User: The target is a biotin/lipoyl-binding protein from Pseudomonadota.

Target sequence: MSFEIRIPGLGAGMSEGKLVAWHVKDGAAVREGDLLYTLESEKTAQDVDAPADGVLKIIGVEEEIYPVGELIGTIG

Starting minibinder: SSSVKRYFYNFFINNAYFFYMLKKTKSGRKIYRPIRKIFVKVLGKKGMRKAAKKALKKAKKKEKKLAKQ

The predicted pose of the binder on its target:
């Protein structure tokens, strides 16, 4: 069983975001609530927490622009 | 085709710093977005991920070199 990490729609009209930084290494264990990555929109930057316990698999590349809903990682 | 994919991959890597700098500003991101869509279409999601990882390393290395001048 794995949890999909997708770029969230954090505000009305948001269509994409920049994945600024991962705060956990690929393959590392995380717990729900751990700081996972920073997402930057045109308005603000926001930190996004892990939605579940498990091992992080990173797909999204730092400094890259992704549309809302794009798969950027998994926790399994 | 694999030759077309290799051309696009190499083009992205060879211009890594340019694309990196485009993504830093609002106006540059507007230019970058349609370009990225084309690269994803040609390389696929996995191929674009590989290109983006290598490009990021290369661009950050150049950024660090320029900051010392």
């Amino acid at each position: 069983m794995s949890f999909e990490i997708r770029i969230p729609g954090l505000g009305a009209g948001m269509s994409e975001g920049k994945l600024v930084a991962w705060h956990v290494k690929d393959g590392a264990a995380v717990r729900e609530g751990d700081l996972l990555y920073t997402l930057e929109s045109e308005k603000t930057a926001q930190d996004v927490d892990a939605p579940a316990d498990g091992v992080l698999k990173i797909i999204g590349v730092e400094e890259e622009i992704y549309p809302v809903g794009e798969l950027i990682g998994t926790i399994g | 085709s694999s030759s077309v994919k290799r051309y696009f991959y190499n083009f992205f890597i060879n211009n890594a710093y340019f694309f990196y700098m485009l993504k830093k500003t609002k106006s540059g991101r507007k230019i970058y977005r349609p370009i990225r869509k084309i690269f994803v279409k040609v390389l696929g999601k996995k191929g674009m991920r590989k290109a983006a990882k290598k490009a990021l390393k290369k661009a950050k290395k150049k950024e660090k070199k320029l900051a010392k001048q």

Advisor: All structures and binding effects here are computed predictions, not measurements.

User: Binder R36 touches target E64, I65 and Y66, while binder M48 grazes E64. Quick check on R36H/M48F: gain, loss, or wash?

Advisor: A predicted wash, so the start remains the working design. H36 trades the salt bridge to target E64 for a hydrogen bond and loses I65 and Y66. F48 rests against E64, perhaps compensating.

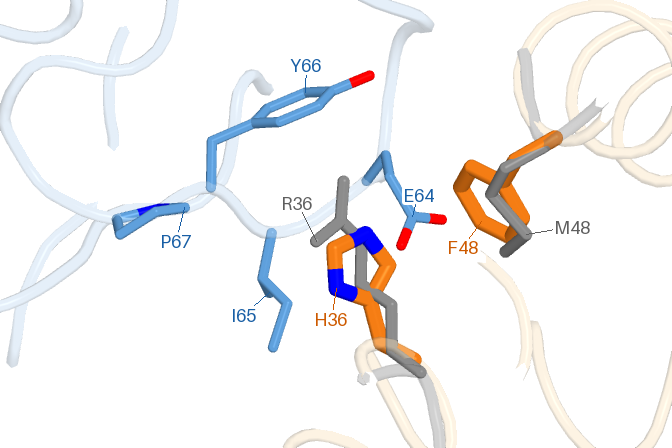
R36H/M48F beside target E64, I65, Y66 and P67, with old side chains gray, new ones orange and target residues blue. Dashes in these pictures mark polar contacts in a single prediction; some don't hold up in repeat predictions, and the text doesn't count them.

User: Binder Y32 hydrogen-bonds to target E64 and touches I65; binder L56 covers target V61, E62 and E63. What's Y32N/L56N likely to do to binding?

Advisor: Likely diminish it. No reliable bound arrangement emerges, possibly because small, polar asparagines cannot replace the larger side chains' packing.

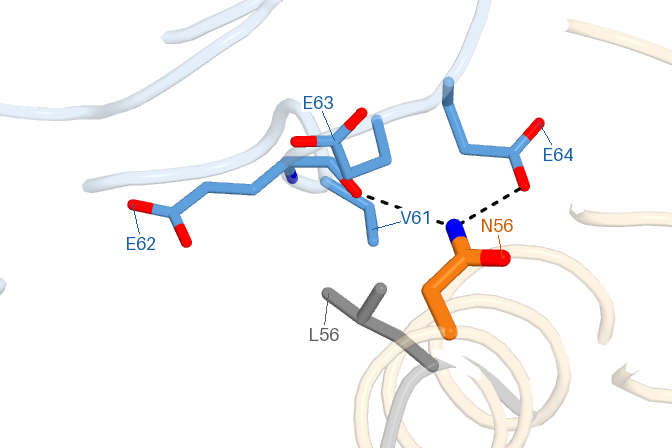
L56N beside target V61, E62, E63 and E64.

User: Binder K23 salt-bridges target E64 and, like Y32, touches target I65. Is binding worse or better with K23E/Y32Q?

Advisor: Predicted worse, with no dependable placement. Glutamate may repel this acidic stretch, though losing the tyrosine could also matter.

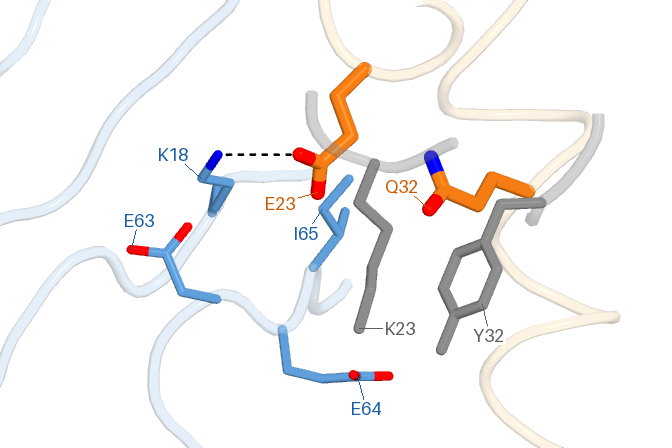
K23E/Y32Q near target E63, E64 and I65.

User: Binder K26 salt-bridges target E42, and binder K53 touches target V61. K26R/K53R: gain, loss, or wash?

Advisor: A computed wash, so neither swap stays. The arginines keep those contacts and add hydrogen bonds to the target backbone at E42 and I58, respectively, without evident benefit.

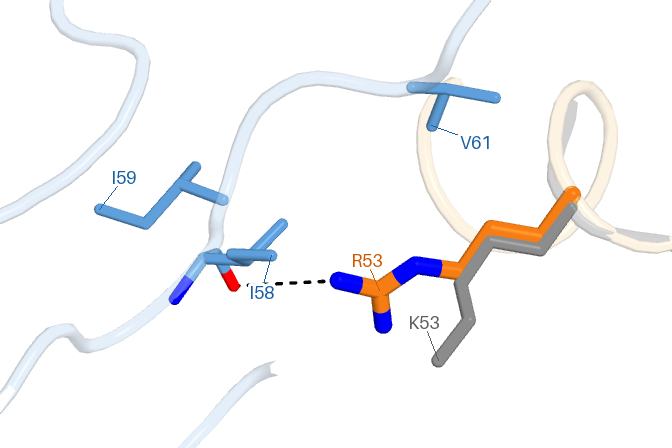
K53R beside target I58, I59 and V61.

User: Binder K24 only brushes target K18, while Y32 bonds to target E64. What should K24Y/Y32K do to binding?

Advisor: Likely weaken it, leaving the binder's position uncertain. A positive charge near target E64 may be no substitute for the aromatic ring.

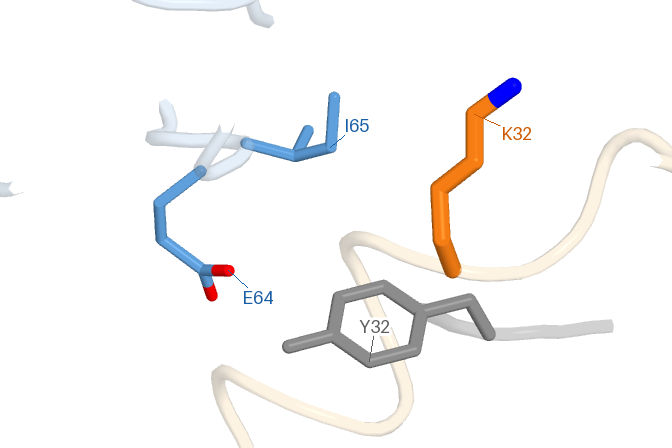
Y32K, overlaid on the working design's pose, near target E64 and I65.

User: Binder K23 and Y32 both engage target E64 and I65. Is binding worse or better with K23R/Y32W?

Advisor: Worse in the prediction, with no trustworthy pose. Charge and aromaticity are preserved, so exact shape may matter at one or both positions.

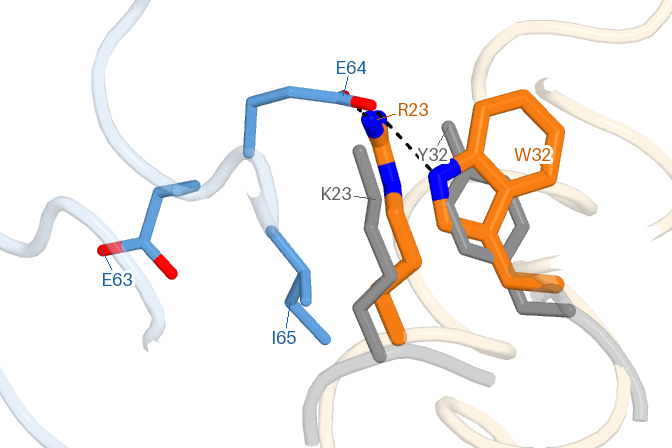
K23R/Y32W beside target E63, E64 and I65.

User: Binder K23 pairs with target E64, which binder M48 scarcely reaches. K23S/M48F: gain, loss, or wash?

Advisor: A predicted loss, without a settled pose. M48F is tolerated alongside R36H, so suspicion falls on removing the lysine's salt bridge.

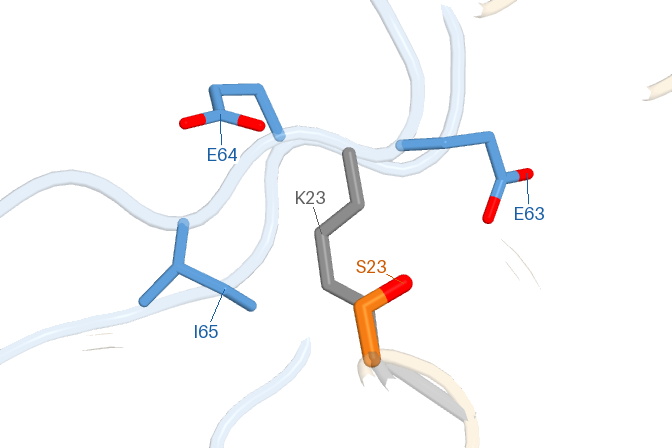
K23S, overlaid on the working design's pose, near target E63, E64 and I65.

User: Binder R33 salt-bridges target E16, and binder R49 leans on target I59. What's R33N/R49A likely to do?

Advisor: Likely reduce binding. The new contacts are uncertain; shortening both arginines may remove too much contact at once.

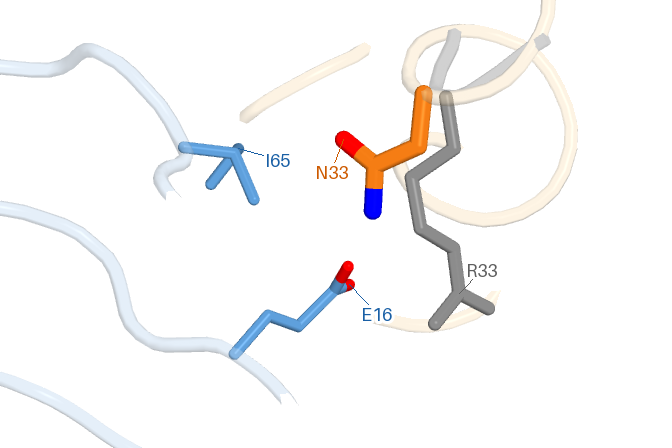
R33N, overlaid on the working design's pose, near target E16 and I65.

User: Binder R33 pairs with target E16, while binder K45 skims target E70. Is binding worse or better with R33F/K45Y?

Advisor: Predicted far better, making this the working design. F33 lies against target E16, I65, Y66 and P67, and Y45 against target I59 and L71. The binder shifts: its R29 and R36 gain salt bridges to target E16 and E70, respectively, while its Y20 leaves target E63. Both rings plausibly bury nonpolar surface, though their contributions cannot be separated.

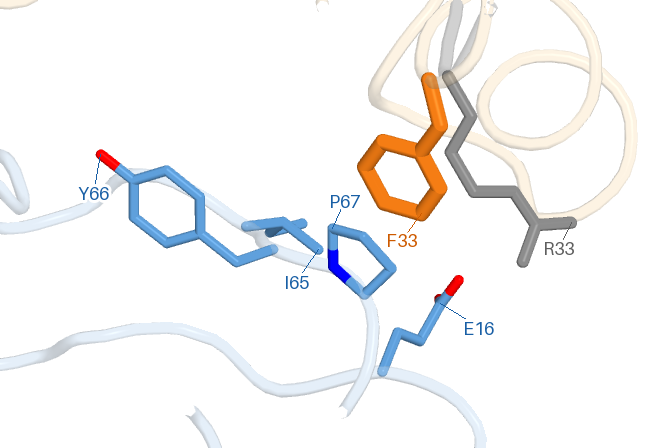
R33F near target E16, I65, Y66 and P67, with the old binder overlaid on the new pose.

User: F33 covers that patch, and binder R49 now touches target I58, I59 and the G60 backbone. F33N/R49M: gain, loss, or wash?

Advisor: A large predicted loss, with no reliable placement. Asparagine probably cannot replace the ring's packing, and methionine lacks arginine's hydrogen-bond donors.

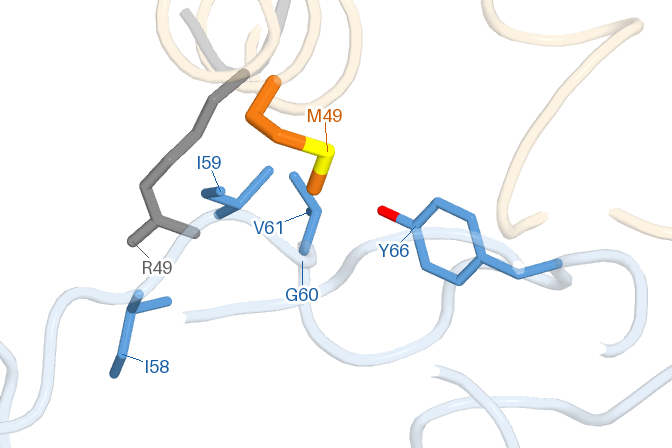
R49M, overlaid on the working design's pose, near target I58, I59 and G60.

User: Binder K23 pairs with target E64, and F33 covers the target patch around Y66. What's K23L/F33R likely to do?

Advisor: Likely diminish binding sharply. No clear pose emerges, plausibly because a salt bridge and the aromatic packing disappear together.

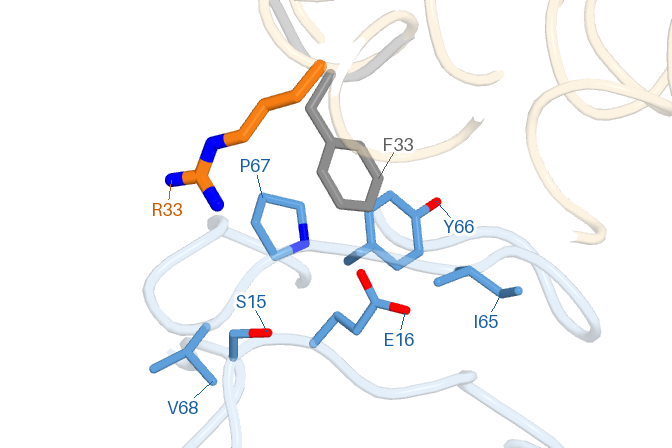
F33R, overlaid on the working design's pose, near target E16, I65, Y66 and P67.

User: Binder V4 has no lasting target contact, and binder A52 just reaches target V61. Worse or better with V4I/A52I?

Advisor: Far better by prediction, and both swaps join the working design. I52 nestles against target V61 and E64, while binder R36 regains its bonds to target E64 and the I65 backbone. I4 still makes no steady contact, so filling space at 52 is the likelier cause, though it isn't isolated.

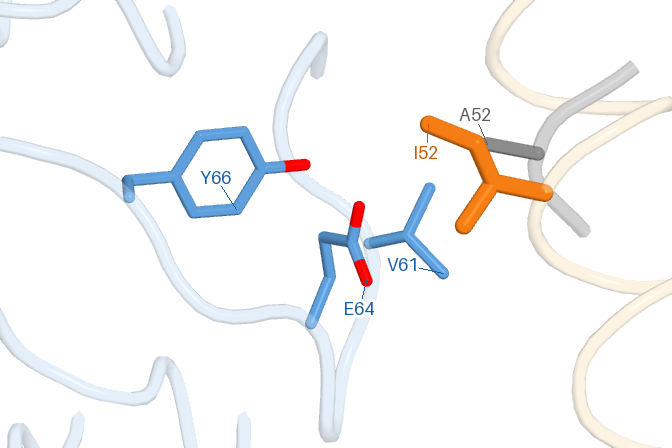
A52I beside target V61, E64 and Y66.

User: Binder R36 engages target E64, I65, Y66 and E70; binder R49 touches target I58, I59 and V61. R36F/R49A: gain, loss, or wash?

Advisor: A computed wash, so the working design stands. F36 rests on target Y66 and E70, A49 retains little contact, and binder K37 picks up a salt bridge to E70. Both arginines seem replaceable here, perhaps through that compensation.

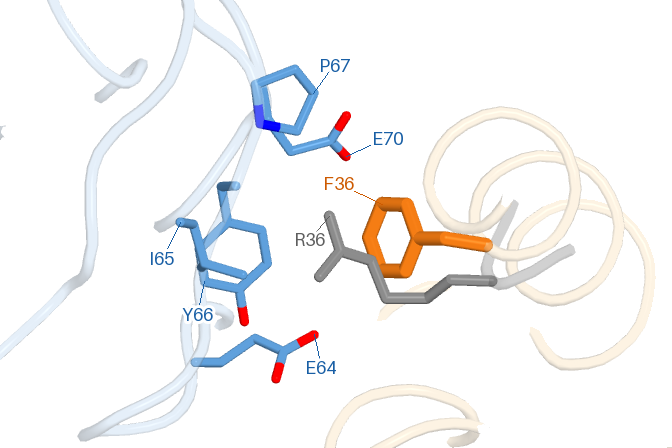
R36F beside target E64, Y66 and E70.

User: Binder Y45 covers target I59 and L71, and binder I52 meets target V61 and E64. What should Y45K/I52Y do to binding?

Advisor: Likely weaken it greatly, leaving the pose unresolved. Lysine gives up the ring at 45, and tyrosine may be too bulky at 52.

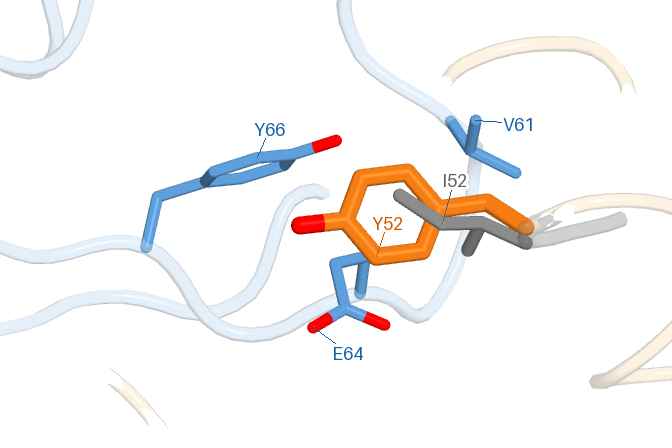
I52Y beside target V61, E64 and Y66.

User: Binder K23 contacts target E64 and I65, and binder I52 sits against target V61 and E64. Worse or better with K23R/I52Y?

Advisor: Predicted far worse, again without a dependable pose. Crowding at 52 fits both I52Y designs, but K23R also appears in an earlier loss.

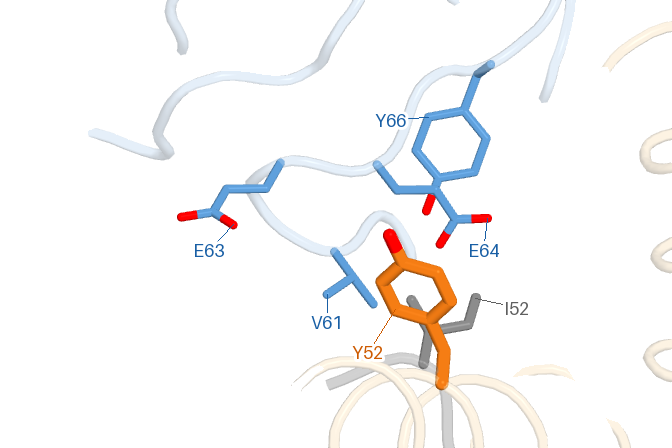
I52Y near target V61, E63, E64 and Y66.

User: Binder K53 and L56 touch target V61 and E63, respectively. K53Y/L56F: gain, loss, or wash?

Advisor: A large computed loss. Y53 makes no lasting contact, and F56 only grazes target E64. Binder F33, Y45 and R49 each lose some packing too, suggesting that the added rings disturb the wider fit.

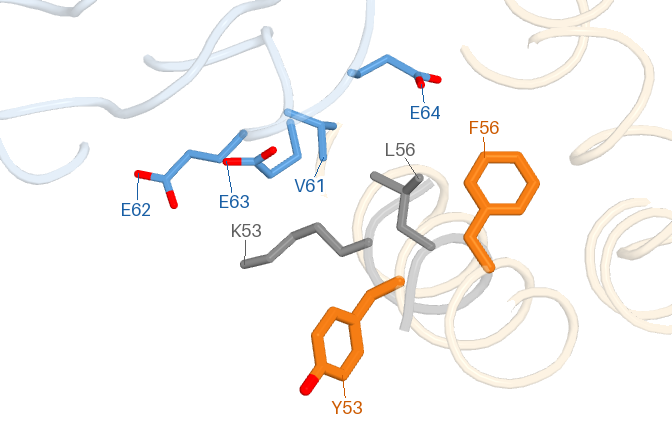
K53Y/L56F beside target V61, E62, E63 and E64.

User: Binder R36 salt-bridges target E64 and E70, while binder I52 presses on target V61 and E64. What's R36Y/I52P likely to do?

Advisor: Likely diminish binding substantially. Both new residues hardly reach the target, and binder Y32 loses its hydrogen bond to target E64. Since another design tolerates a ring at 36, proline is the stronger suspect: it is smaller than isoleucine and may distort the third helix.

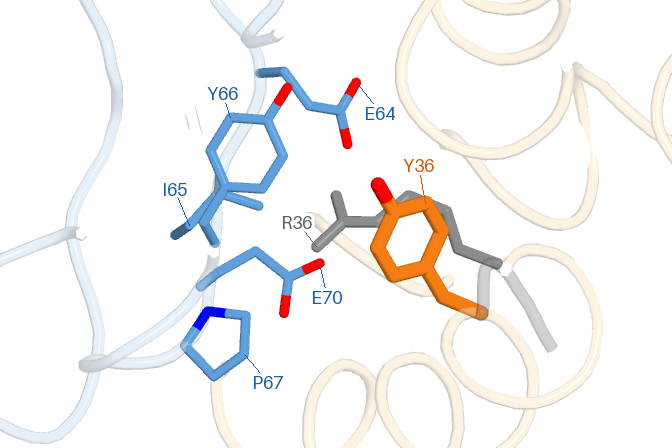
R36Y beside target E64, Y66 and E70.

User: Binder F33 covers target E16, I65, Y66 and P67, and binder K60 salt-bridges target E63. Worse or better with F33M/K60R?

Advisor: Far worse, according to the prediction. M33 touches the same residues, and R60 touches target E63 without the salt bridge. The contacts hardly explain so large a drop; a flat, rigid ring may fit better than flexible methionine.

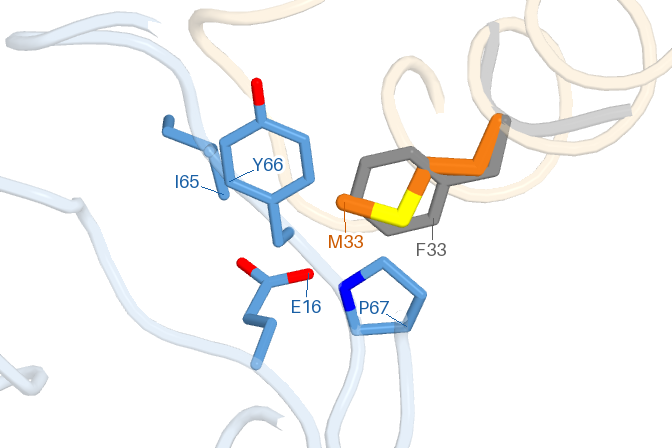
F33M beside target E16, I65, Y66 and P67.

User: Which design comes out best, and what does this target want?

Advisor: The design carrying V4I/R33F/K45Y/A52I, predicted to bind far better than the start: SSSIKRYFYNFFINNAYFFYMLKKTKSGRKIYFPIRKIFVKVLGYKGMRKAIKKALKKAKKKEKKLAKQ

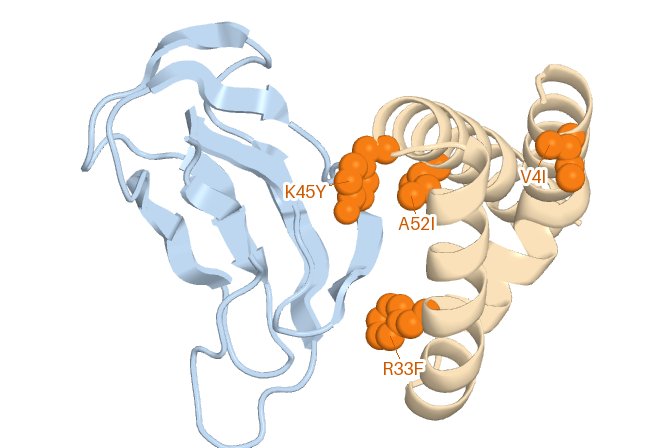
The final complex, with the target pale blue, the binder pale orange and the changed side chains as orange spheres.

The predictions favor close nonpolar packing among the target's acidic residues. That means phenylalanine at binder 33 over target I65, Y66 and P67, tyrosine at 45 over target I59 and L71, and isoleucine at 52 against target V61. They also favor keeping binder K23 and Y32, which give target E64 a salt bridge and a hydrogen bond. Binder positions 36 and 49 look more forgiving.

Because the swaps come in pairs, these individual roles are inferences. The predictions argue against replacing binder K23, Y32 or F33, even conservatively, against tyrosine or proline at 52, and against aromatic rings at 53 and 56 together.